Client: The target is peroxiredoxin.

Target sequence: MIEIGTVVEDFELKDQNEQSFKLSEFRGKKVLLSFHPLAWTSVCEKQMQSLEVNQDVFESLNTVAVGVSVDSVPCKKAWAEHIGIKKTRLLCDFWPHGKVAELLKVFRHFNGFSERANIIVDENGIVIFAKVYPIHELPDINEIIEFLKGR

Starting minibinder sequence: GLRKELQDALADAENKIGKRLDAYEKGVEKHSFLKRAFKALKAQYFHAVRIAKEVLAMKNPSDDDYEGALLGLEAMRAAFKELGKAIKKANQ

Folding the sequences together gives this model.
């Protein structure tokens, strides 16, 4: 798990709509990187839907909330449409496979996908929250919202 | 428990996906984008099966080992179900 206080190395990923997401372009905002193992699984679906229904809250807290997994762009596009994701960007950490998950020290090399994790990077690119959850557990989004409110 | 659940999921994946790979391949043959999707899904399917078999062969696998393998197989069943729908639509 990446340590609190770490300056995150810049990265660039495509989202499900082939739009570029580059971490350094979000200076001045907090970024929630919500990692999940794989698209098309039940807990991952609920995790991403929890981001979607709370996007206005994240915006009011000067926060960009995105999902991250090793799934390809076409996979994430089809999945986003299936589960009703409209606002939330789903970042595709597909190639090099799991590179960003590895950078944030949440990549499961045996399985070839990430841990279930929430990592928040502050306005200056510094990790201020990092938590790994049991793979079967749906993270409580209110934990994240309350953390952001206390900042 | 989790071992039996993984054994059952692996058997189901082999029946629903493994035995049908030739049919999927035929179904995508005329559609280059589906053909590319099938090639990638086939590789991911074999990887998920390999992981499941490795966990079942472990001496003392953790609950987390079982759950990771089960998640991989769950993802493949969903992906191939969606591929099947896409094939049906494309060949209408």
């Amino acid at each position: 798990m990446i340590e609190i206080g770490t300056v995150v190395e810049d990265f660039e990923l495509k989202d499900q709509n082939e739009q570029s997401f580059k971490l350094s372009e979000f200076r001045g905002k907090k970024v929630l990187l919500s990692f999940h193992p794989l698209a098309w699984t039940s807990v991952c679906e609920k995790q991403m839907q929890s981001l979607e229904v709370n996007q206005d809250v994240f915006e009011s807290l000067n926060t960009v909330a995105v999902g991250v997994s090793v799934d390809s762009v076409p996979c994430k596009k089809a999945w986003a449409e299936h589960i009703g994701i409209k606002k939330t960007r789903l970042l595709c950490d597909f190639w090099p496979h799991g590179k960003v998950a590895e950078l944030l020290k949440v990549f499961r090399h045996f399985n070839g996908f990430s841990e279930r994790a929430n990592i928040i990077v502050d306005e200056n690119g510094i990790v201020i929250f990092a938590k790994v959850y049991p793979i079967h557990e749906l993270p409580d989004i209110n934990e994240i919202i309350e953390f952001l409110k206390g900042r | 428990g989790l071992r039996k659940e993984l054994q059952d999921a692996l058997a189901d994946a082999e029946n629903k996906i493994g035995k049908r790979l030739d049919a999927y391949e035929k179904g995508v043959e005329k559609h280059s984008f589906l053909k590319r999707a099938f090639k990638a899904l086939k590789a991911q399917y074999f990887h998920a099966v390999r992981i499941a078999k490795e966990v079942l062969a472990m001496k003392n696998p953790s609950d987390d080992d079982y759950e990771g393998a089960l998640l991989g197989l769950e993802a493949m069943r969903a992906a191939f179900k969606e591929l099947g729908k896409a094939i049906k639509k494309a060949n209408q």

Consultant: All structures and outcomes here are computed predictions, not measurements.

Client: Binder E54, in helix 2, rests against target F110. What does E54M do?

Consultant: The variant ranks about the same, so E54 stays. Methionine also lies against F110, suggesting that glutamate's carbon stem already supplies what the ring needs from this position.

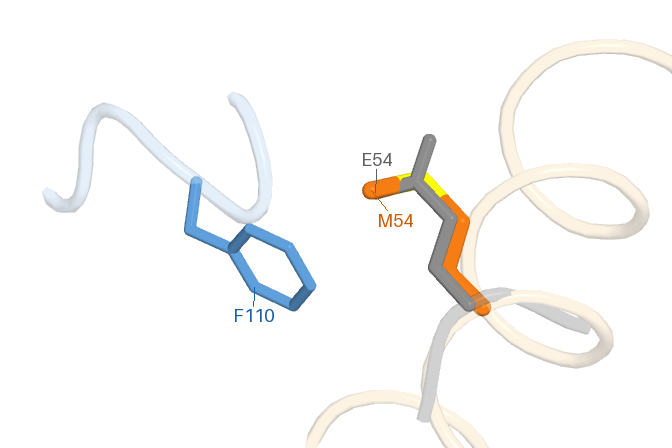
E54M beside target F110, with the old side chain gray, the new one orange and target residues blue. The close-ups each come from a single predicted structure, whose polar contacts are dashed; the description keeps to bonds found in a majority of the models.

Client: Binder L71, in helix 3, sits among target P37, L38, T41, F113 and I135. What about L71R?

Consultant: It is predicted to destabilize the complex severely, and leucine stays. The variant has no reliable placement on the target. Arginine probably forces a long, charged side chain into a largely nonpolar patch.

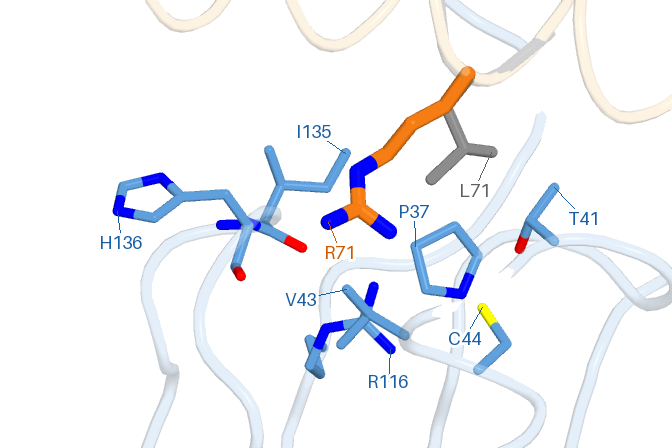
L71R laid onto the earlier design's pose, near target P37, T41, R116 and I135.

Client: Binder A75, one turn along, touches target L38. How does A75W fare?

Consultant: It ranks far lower and is dropped. The binding arrangement becomes too uncertain to assign contacts. Tryptophan is likely too bulky for a spot where helix 3 runs close to the target.

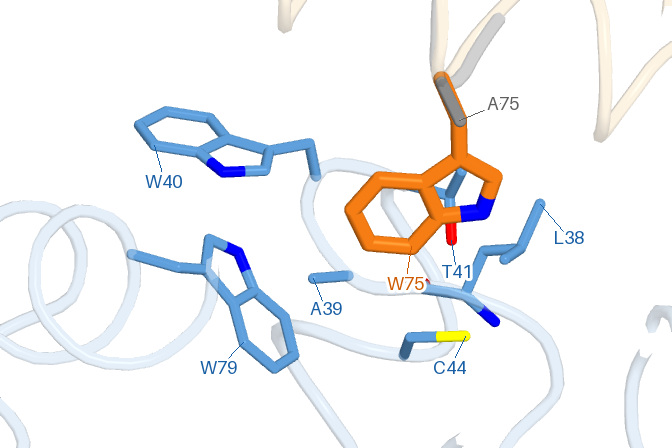
A75W laid onto the earlier design's pose, near target L38, A39, W40 and T41.

Client: Back at binder E54, next to target F110, what if E54K reverses the charge?

Consultant: The ranking is essentially unchanged, and the edit is set aside. Lysine still meets F110, while binder H47 gains packing against target N111. Charge seems to matter little at position 54.

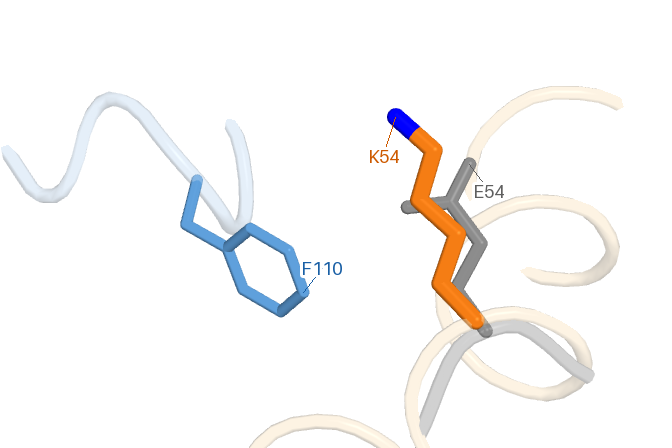
E54K beside target F110.

Client: What does A75L do in place of the binder alanine facing target L38?

Consultant: It ranks level with the best design so far, so alanine stays, but the binder shifts. Leucine reaches target P37, T41 and F113. Binder A37, A40 and E74 pick up target W40, C75 and H136, respectively. Meanwhile binder M58 leaves target F110, binder L71 leaves target P37, and binder D64 loses its salt bridge to target R108. The gains may offset the losses.

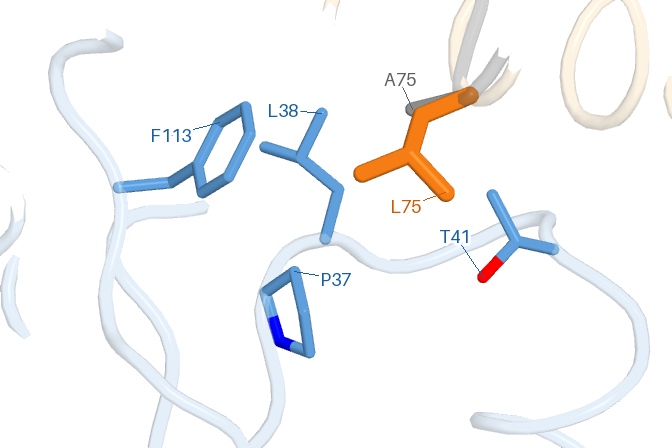
A75L with the old binder laid onto the new pose, near target P37, L38, T41 and F113.

Client: Binder M58, in a loop, leans on target F110. What happens with M58S?

Consultant: The variant is expected to be a weaker binder, so methionine stays. Serine makes no lasting target contact, although binder H47 gains packing on target N111. A short, polar side chain probably cannot cover the F110 ring as methionine does.

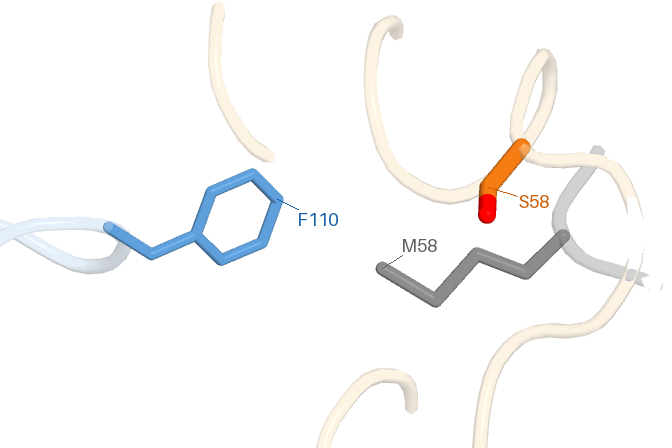
M58S near target F110.

Client: Binder A40, in helix 2, has no consistent target contact. And A40P?

Consultant: It is predicted to stabilize the complex and becomes the best design so far. Proline settles against target F94. Although proline often disrupts helices, its ring pairs well with aromatic side chains, which may outweigh that cost here.

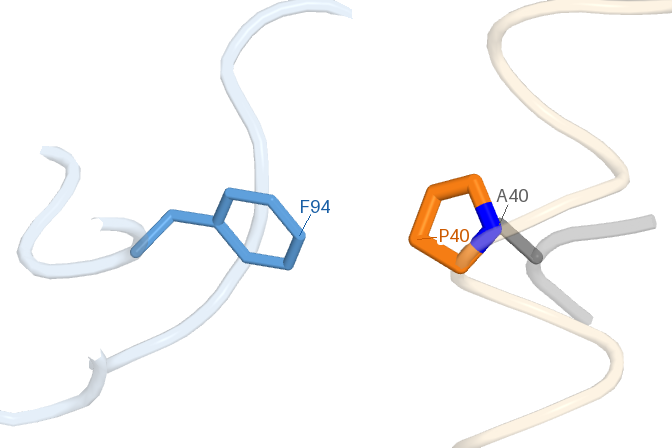
A40P beside target F94.

Client: Binder I51, in helix 2, also touches target F110. How does I51V compare?

Consultant: It ranks higher and is carried forward with A40P. Valine keeps the same partner, so the contacts don't explain the gain. Being one carbon smaller may let it fit more comfortably.

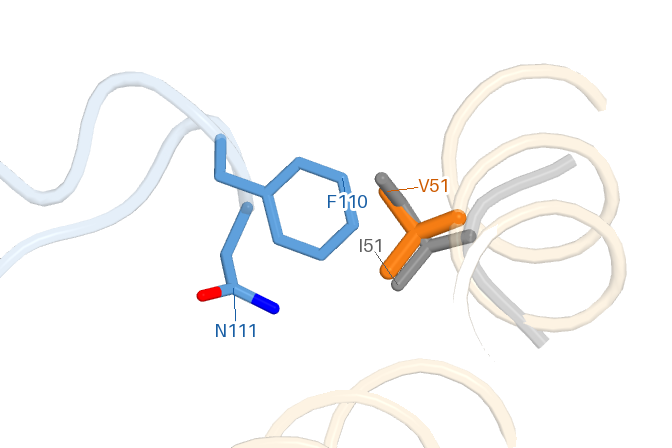
I51V near target F110 and N111.

Client: Binder A78, in helix 3, lies against target W40. What does A78N do?

Consultant: This variant is expected to be a much stronger binder and is now the best design so far. Asparagine keeps the packing and adds a hydrogen bond to the W40 backbone. That bond plausibly anchors the helix, even though binder L71 loses contact with target L38.

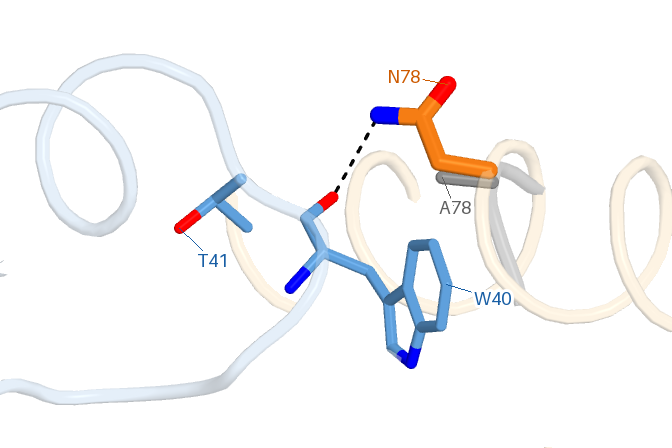
A78N near target W40 and T41.

Client: Binder A75 still touches target L38. How does A75L fare on top of A40P+I51V+A78N?

Consultant: Here it ranks far lower and is rejected. Leucine again reaches target P37, T41 and F113, and the binder again moves. Binder F33, L34 and R36 gain target A78, W40 and P74, respectively, but binder P40 leaves target S72 and F94, and binder H47 stops packing on target N111. The extra bulk seems to force a shift that costs more once the interface has improved, so an edit's effect can depend on its background.

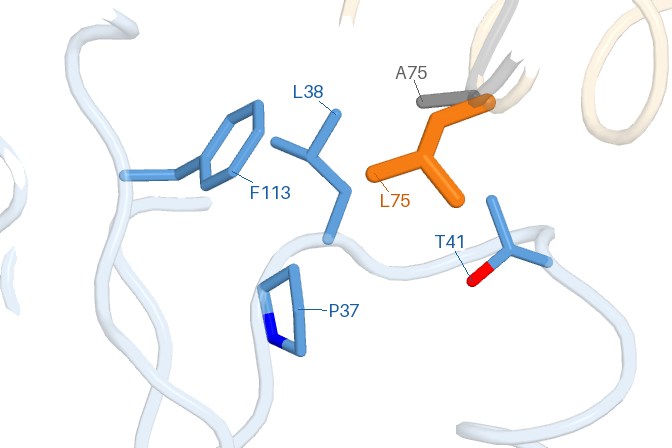
A75L near target P37, L38, T41 and F113, with the old binder laid onto the new pose.

Client: Binder H47, in helix 2, packs against target N111 and hydrogen-bonds to its backbone. What about H47T?

Consultant: It is predicted to stabilize the complex, and it is kept. Threonine only grazes N111, and the hydrogen bond is gone. However, binder R36 gains a salt bridge to target E18 and contact with target P74, while binder L71 regains target L38. The smaller residue may let the binder seat better overall.

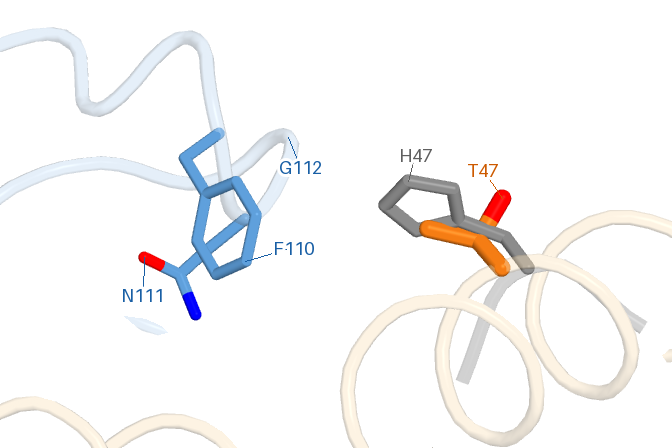
H47T near target F110, N111 and G112.

Client: Binder F33, in helix 2, just brushes target P74. What comes of F33I?

Consultant: It ranks about the same and is not kept. Isoleucine finds no regular partner on the target, which suggests that this position is peripheral.

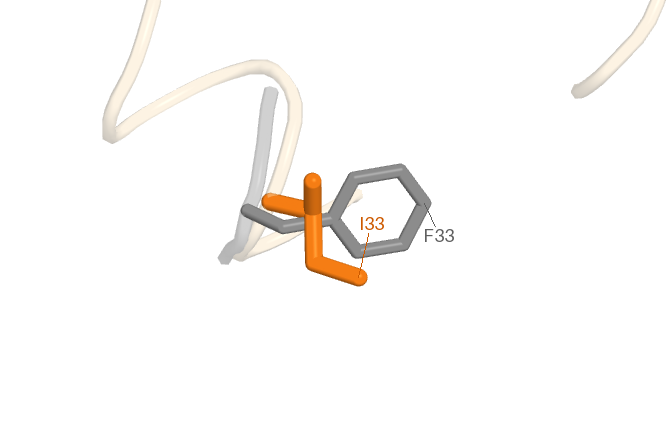
F33I, with no target residue close enough to be drawn.

Client: Binder E54 still rests on target F110. What if E54Q removes the charge?

Consultant: Predicted stability is much the same, so glutamate remains. Glutamine meets F110 just as methionine and lysine do, probably because all of them offer a similar carbon stem.

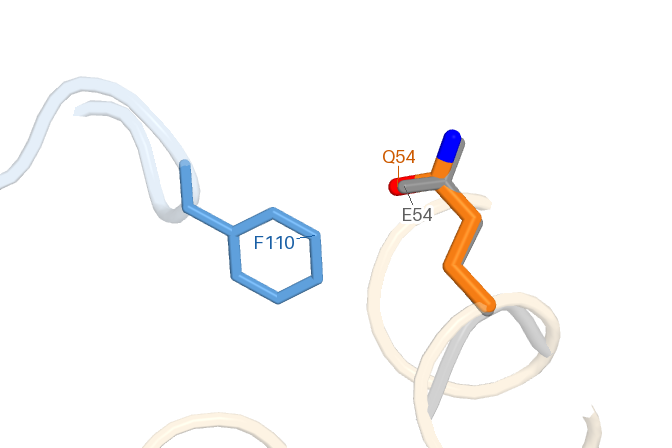
E54Q beside target F110.

Client: Binder E67, in helix 3, touches target H136 and hydrogen-bonds to it. How does E67R do?

Consultant: It is expected to be a comparable binder, and E67 stays. Arginine loses the hydrogen bond but still lies against H136, so that bond may contribute little.

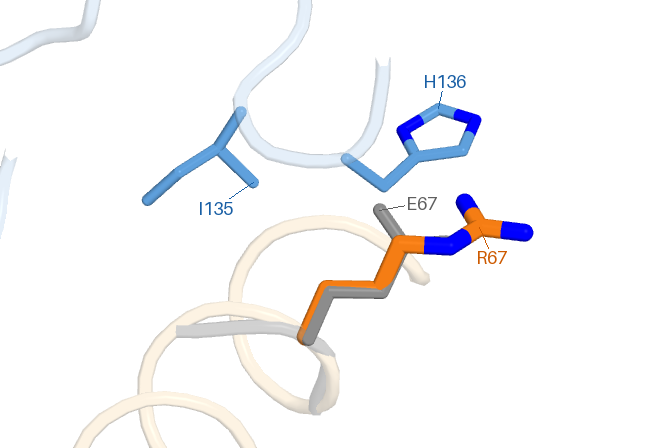
E67R near target I135 and H136.

Client: Binder E82, further along helix 3, contacts target W40 and H82. And E82A?

Consultant: The ranking hardly moves, and the edit is left out. Alanine retains W40 and loses H82, suggesting that the longer reach is dispensable.

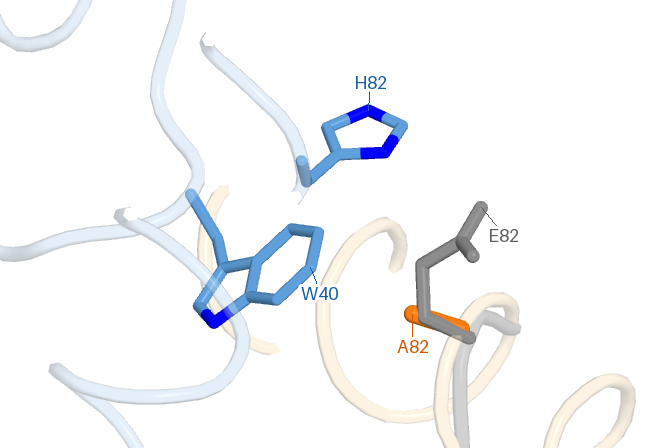
E82A near target W40 and H82.

Client: Which design is best overall?

Consultant: A40P+H47T+I51V+A78N, which ranks far higher than the start and has a confidently predicted interface.

Its sequence: GLRKELQDALADAENKIGKRLDAYEKGVEKHSFLKRAFKPLKAQYFTAVRVAKEVLAMKNPSDDDYEGALLGLEAMRNAFKELGKAIKKANQ

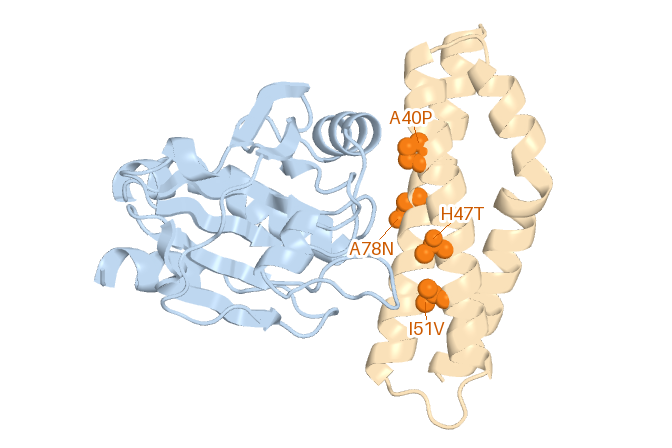
The whole final complex, with the target pale blue, the binder pale orange and side chains that differ from the start as orange spheres.

Client: What does this target want from a binder?

Consultant: The predictions favor nonpolar packing at two main sites. Binder L71 occupies the patch around target P37, L38, F113 and I135, while binder V51, V55 and M58 gather around target F110. They also favor asparagine at binder position 78, bonded to the backbone of target W40, and proline at 40, against target F94. Threonine is preferred to histidine at 47. Salt bridges link binder R36 and D64 to target E18 and R108, though no edit tests them directly.

Binder positions 33, 54, 67 and 82 tolerate the replacements tried. The predictions argue against arginine at 71, a short polar residue at 58, and bulk at 75, where alanine is the safest choice.